The target is an anti-sigma factor antagonist from Amycolatopsis.

Target sequence: MDDATRAGSPLLRISHRCVGTTHVIEVAGEVDAATAPELGRAAGPEFVDPAVAGLVVDLTGVGFIDSAGLTMLARLHSRTRERGAAFTVVAATHAVKRALRITGLDELFTVASELDGDLRPE

Starting minibinder: SELSEEEVRKILDVLAILEKLARIEDEEKIEAILTYYFRKYPKIFVKHKEDILEYLADRNERLAEAFEKVYEKNRDEILQ

Here is the predicted structure of the unmutated complex.
């Protein structure tokens, strides 16, 4: 009973790393109306730091995403593009890849099947 | 270029509505709303029909059936 609908704890796990001028946000769990605002807040610092040239949202640990989650990704893309920064989403599960294809988000920004080796944690 | 951003917004609108429709039991209302969005975004529904049906089949079989019914009813009218 550790899904996003339970009261009292966040069910989306987010970590943040910087590799040079690229910031990587690693996400695990489900991204839906209950959890998408947390993803938006986690990405907030990237939009105030002028040295950031790229944002990677790593959804490898995400098994479910709905329209609220997809809308948050579109917002993050729009904000990074306004700053001239690169935006990449890593999508591994069938559910997430399909959702990105249906929306056409995979035509708007870079979608990779795995995190680039240069960006992986040591 | 126009296809990328504006089309994505239209698709996101469609998905958000589909997810809200999953909570509605009134099939006549579901079909009316689907018909409205089909006529508002006909290219989205035609281009992405199979993907949308796959999305709905795992999430709400009743809605997938309603989507297909509305699609077939309105596809003929649009193509004429």
């Amino acid at each position: 009973m550790d899904d996003a609908t339970r009261a009292g704890s966040p069910l989306l796990r987010i970590s943040h790393r910087c590799v040079g001028t690229t910031h990587v946000i690693e996400v695990a769990g489900e991204v839906d109306a209950a959890t998408a605002p947390e993803l938006g807040r986690a990405a907030g610092p990237e939009f105030v730091d002028p040295a950031v040239a790229g944002l990677v949202v790593d959804l490898t640990g995400v098994g479910f995403i709905d329209s609220a989650g997809l809308t948050m990704l579109a917002r993050l893309h729009s904000r990074t593009r306004e700053r001239g920064a690169a935006f990449t989403v890593v999508a591994a599960t069938h559910a997430v890849k399909r959702a990105l294809r249906i929306t056409g988000l995979d035509e708007l920004f870079t979608v990779a099947s795995e995190l680039d080796g240069d960006l992986r944690p040591e | 270029s126009e296809l990328s951003e504006e089309e994505v917004r239209k698709i996101l609108d469609v998905l958000a509505i589909l997810e809200k429709l999953a909570r509605i039991e009134d099939e006549e209302k579901i079909e009316a709303i689907l018909t409205y969005y089909f006529r508002k975004y006909p290219k989205i529904f035609v281009k992405h029909k199979e993907d949308i049906l796959e999305y709905l089949a795992d999430r709400n079989e009743r809605l997938a059936e309603a989507f297909e019914k509305v699609y077939e009813k309105n596809r003929d009218e649009i193509l004429q």

All the structures and outcomes here are computed, and none comes from an experiment.

What's the verdict on L15K in the binder? Very unfavourable: predicted binding is far weaker than for the starting design, our first template. L15, on the binder's first helix, rests against the target's I102, and with lysine the mutant finds no reliable binding position. A charge probably sits badly against this nonpolar surface.

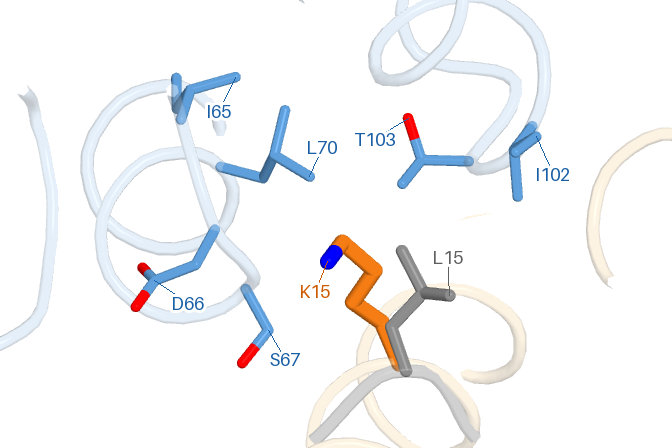
L15K laid onto the template's pose near target S67, L70, I102 and T103, with the old side chain gray, the new one orange and target residues blue. Dashes in these pictures mark polar contacts in a single prediction; the discussion ignores those that don't recur across predictions.

Is predicted binding worse or better with E19H? Much worse. E19, further along that helix, hydrogen bonds to both the side chain and backbone of target S67, despite lying near the like-charged D66. The histidine mutant has no dependable pose, perhaps because its ring cannot reproduce those bonds.

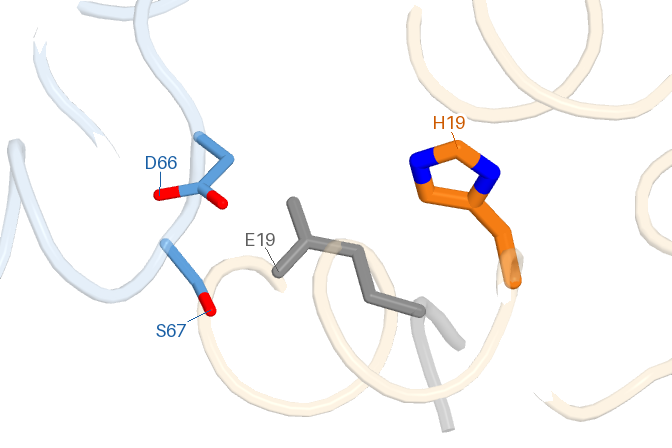
E19H laid onto the template's pose beside target D66 and S67.

True or false: a mutant with E5D and R59G is predicted to bind about as well as the template? False, it does worse. Shortening E5 on the first helix loses a salt bridge to target R81. Glycine on the third helix gives up R59's contact with target F64 and its hydrogen bond to the I65 backbone. Either loss could be responsible.

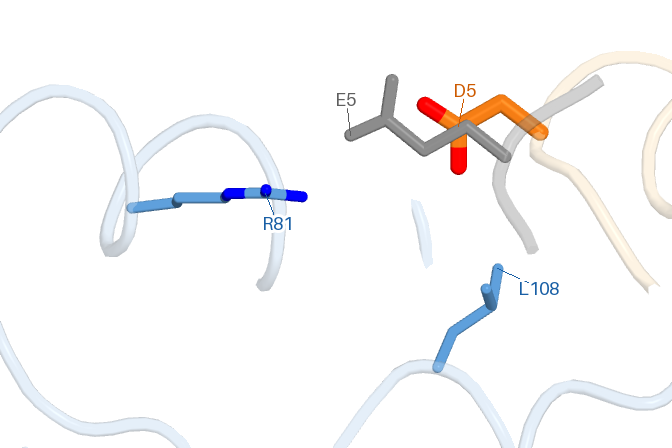
E5D with target R81 and L108.

Would predicted binding suffer with E61P? No, it improves, and this mutant becomes the template. Neither residue at this spot in the binder's fourth helix makes lasting contact with the target, and binder I11 and L15 actually ease away from target I102. Proline may stiffen the local backbone, but the contacts don't explain the gain.

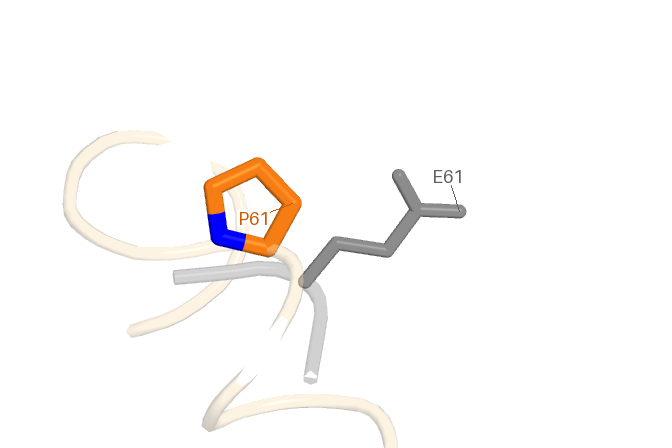
E61P, with no target residue close enough to draw.

Is the L12N mutant expected to bind worse than the template? Yes, far worse. L12, on the first helix, nestles against target L70 and T103. With polar asparagine there, the binder no longer docks convincingly, which suggests that this leucine is a hydrophobic anchor.

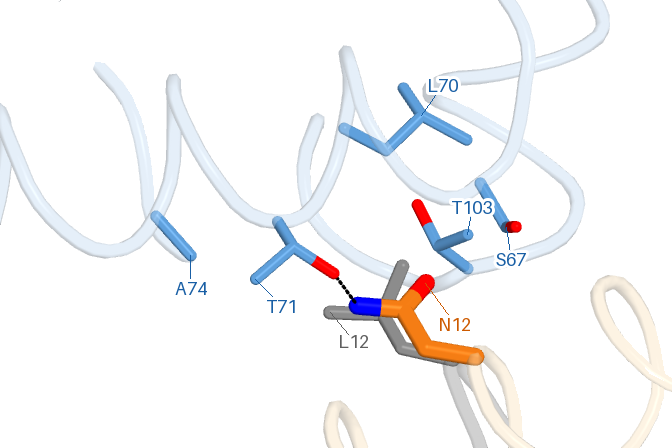
L12N among target S67, L70, T71, A74 and T103.

How does predicted affinity change with L15I? It falls. In this template both leucine and isoleucine only graze target S67 and T103, so the contacts offer little explanation. Isoleucine branches close to the backbone, which tends to suit a helix less well.

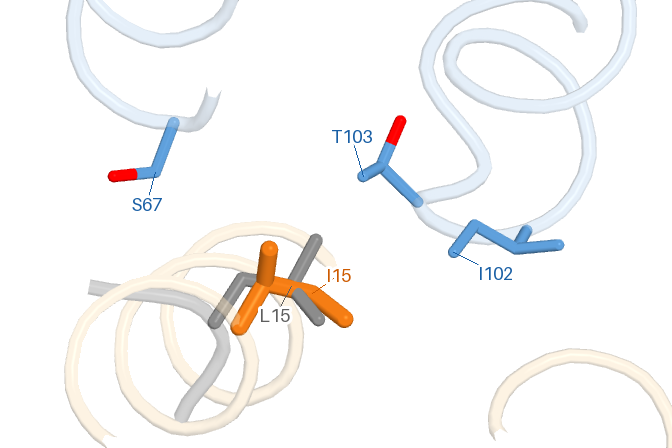
L15I near target S67, I102 and T103.

How does D58Q fare? Badly, with much weaker predicted binding. D58, on the binder's third helix, forms a salt bridge with target R98. Glutamine still touches that arginine and hydrogen bonds to it, so the negative charge is probably what matters.

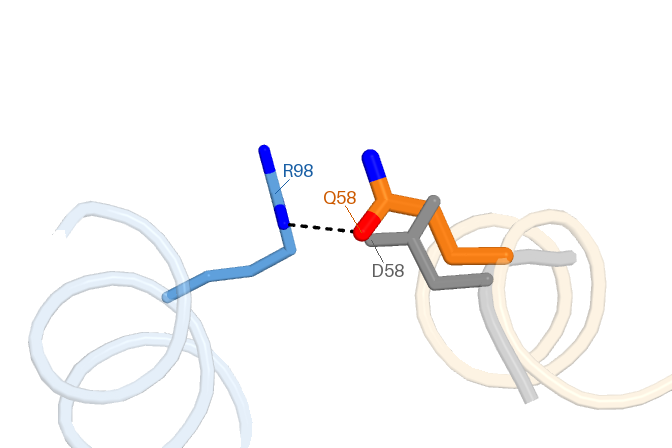
D58Q beside target R98.

Does R59K make predicted binding better or worse? Far worse. Lysine keeps the charge, but only brushes target F64 and loses the hydrogen bond to the I65 backbone. The site seems to need arginine's flat, hydrogen-bonding tip.

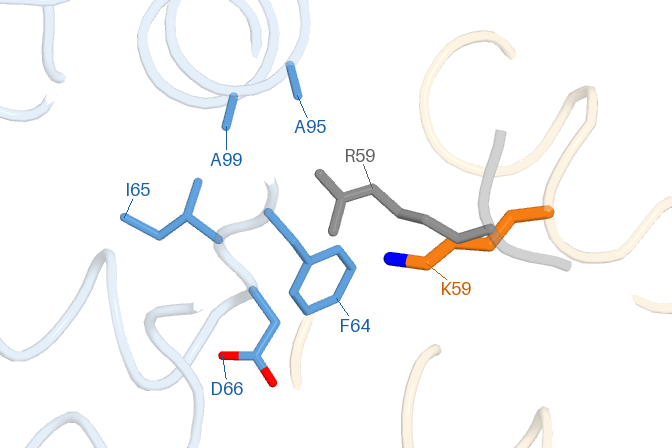
R59K near target F64, I65 and D66.

With E5Q and E19Q together, predicted binding stays about the same: true or false? False, it drops sharply, and no trustworthy pose emerges. The swaps neutralise both the partner of target R81 and the carboxylate that holds target S67. We can't divide the blame, but removing the like-charge pairing with target D66 is not enough to help this mutant.

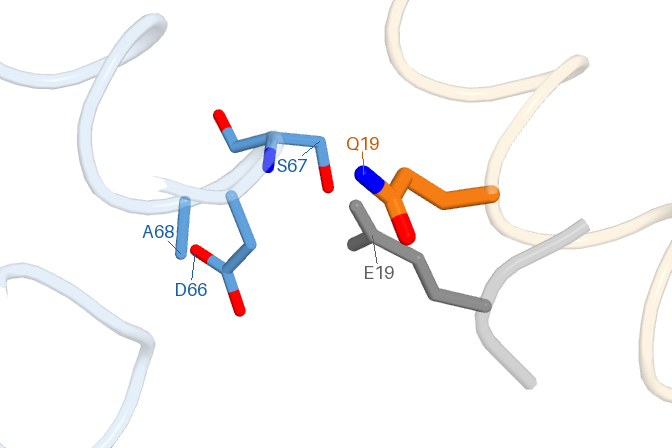
E19Q near target D66, S67 and A68.

If we make E54Y, does predicted binding suffer? Yes, severely. In this template E54, on the third helix, forms salt bridges with target R98 and R101. Tyrosine still leans on R98 but can form neither bridge, which is a likely reason for the drop.

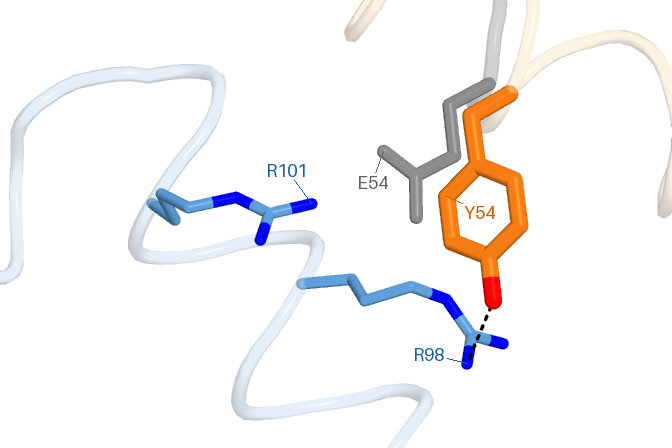
E54Y with target R98 and R101.

Is I11A a worse binder than the template in the prediction? No, it's better, and we carry it forward alongside E61P. Alanine on the first helix keeps the contact with target T103. Binder L15 returns to target I102, while binder H48 now touches I102 and hydrogen bonds to the R101 backbone. A few contacts near the binder's N-terminus go, but the smaller side chain may let the helices settle better around I102.

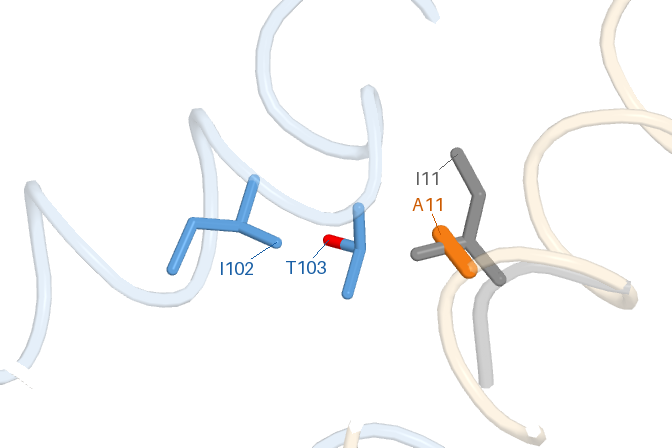
I11A beside target I102 and T103.

What happens to predicted affinity with L15I on this new template? It falls. Isoleucine keeps leucine's contact with target I102 and adds one with S67, but binder R59 loses its hydrogen bond to the target backbone. Isoleucine has now lost on two templates, so shape appears to matter here as well as hydrophobicity.

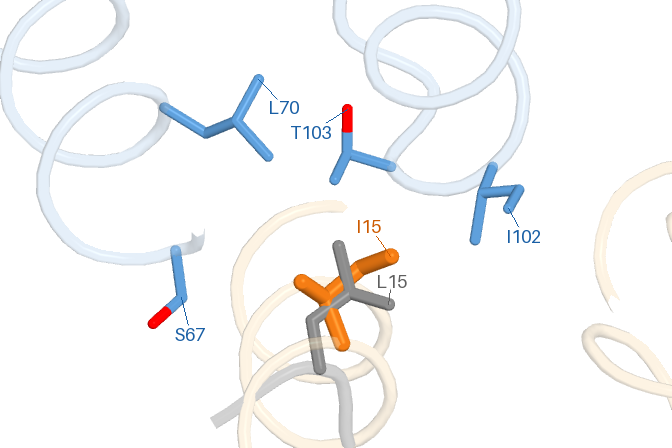
L15I among target S67, L70, I102 and T103.

What's the verdict on A16D? Strongly unfavourable for predicted binding. Both residues at this first-helix position only skim target S67, yet binder Y55 leaves target I102 and R59 loses its backbone bond. An extra negative charge near binder E19 and target D66 may unsettle the fit.

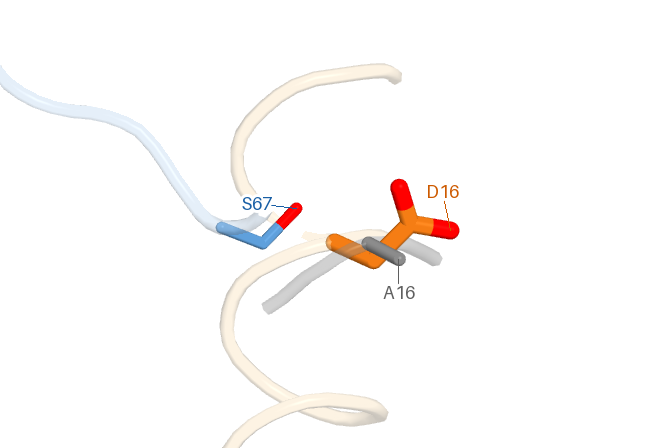
A16D next to target S67.

Is predicted binding worse or better with E54W? Neither, it's about the same, and the template stays. In this template E54 lies against target R98 without a salt bridge, and tryptophan does likewise. With no bridge to lose, the swap may cost less than tyrosine did earlier, though both the ring and the template differ.

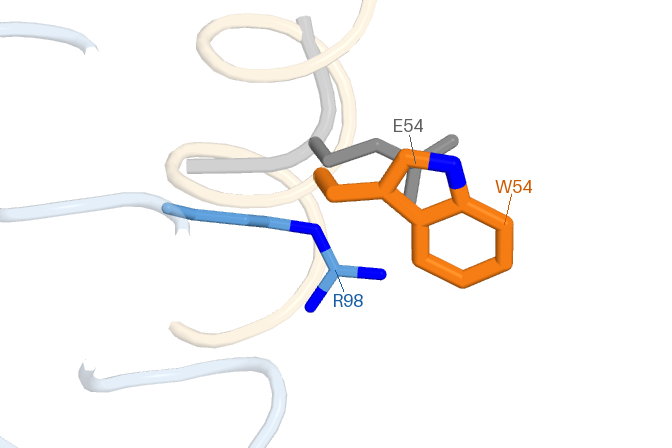
E54W against target R98.

True or false: E19L with R59L is predicted to match the template? False, it is far worse. L19 touches target F64 and D66 but cannot make the hydrogen bonds to S67, and L59 has no lasting target contact. Two polar attachments disappear together, so their costs can't be separated.

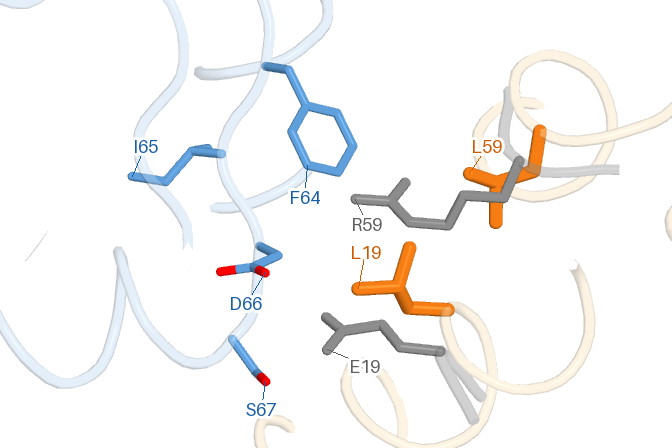
E19L and R59L near target F64, I65, D66 and S67.

Would L15V together with E19L hurt predicted binding? Yes, greatly. Valine reaches target L70 as well as I102, while L19 again trades the S67 hydrogen bonds for contact with F64. Either swap could be at fault, but every mutant so far without a carboxylate at 19 has done much worse.

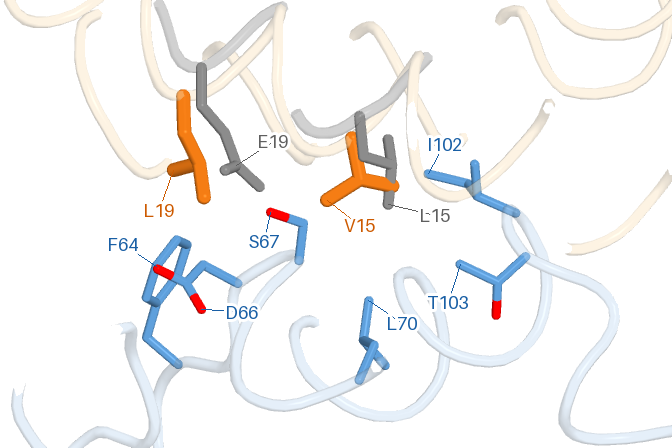
L15V and E19L near target F64, D66, S67, L70 and I102.

Is the V8I mutant predicted to bind worse than the template? Yes, worse. On the first helix, V8 touches target L105, and isoleucine extends to L108 too. However, the binder loses E5's salt bridge, Y55's contact with target I102 and R59's backbone bond. The added bulk may nudge it out of position.

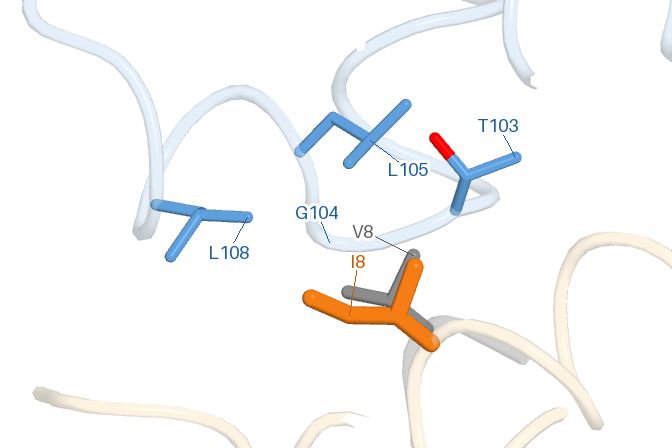
V8I by target G104, L105 and L108.

Where does predicted affinity go with V8I and E19D together? It rises, and both swaps are kept. I8 now covers target G104, L105 and L108, and the shorter D19 retains the hydrogen bonds to S67, still close to D66. Since V8I alone lost on the same template, E19D makes the difference here, perhaps by giving the helix room to seat the isoleucine. E19D was never tried alone.

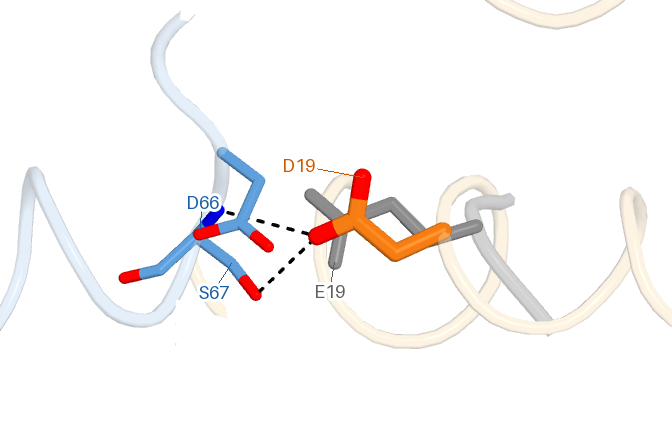
E19D with target D66 and S67.

This last mutant is the best overall. It carries V8I, I11A, E19D and E61P, has a confidently modelled interface, and is predicted to bind far better than the starting design.

Final sequence: SELSEEEIRKALDVLAILDKLARIEDEEKIEAILTYYFRKYPKIFVKHKEDILEYLADRNPRLAEAFEKVYEKNRDEILQ

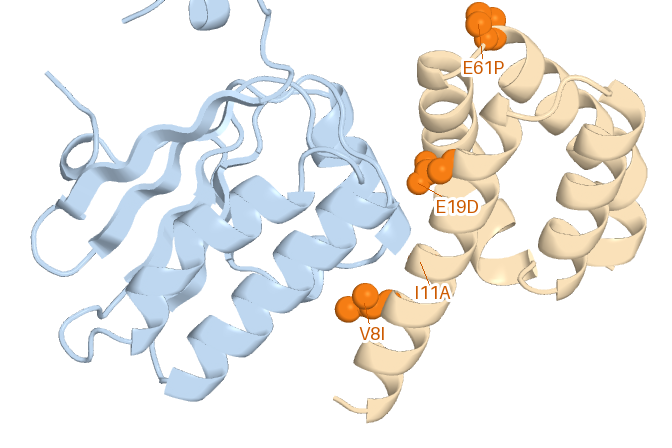
The final complex, with the target pale blue, the binder pale orange and the side chains that differ from the start as orange spheres.

So what does this target want? The predictions favour a nonpolar face on the binder's first helix, with leucines at 12 and 15 against target L70, I102 and T103, and a small alanine at 11. Isoleucine at 8 suits the target's G104, L105 and L108, but wins only alongside aspartate at 19. That position favours a carboxylate that hydrogen bonds to target S67, even with D66 close by.

On the binder's third helix, H48, I52 and Y55 surround target I102, and D51 pairs with R101, though none of these was swapped. The predictions favour aspartate at 58 for target R98, and arginine at 59 for F64 and the I65 backbone. Glutamate at 54 can also bridge to R98, although tryptophan is tolerated in one template. Away from the interface, proline is favoured at 61.

The things to avoid, in these predictions, are polar or charged residues at 12 and 15, isoleucine at 15, aspartate at 16, and losing the carboxylate at 19 or 58. Even similar-looking swaps, such as lysine for arginine at 59, can be costly, and an extra contact at the swapped position is no guarantee of better predicted binding.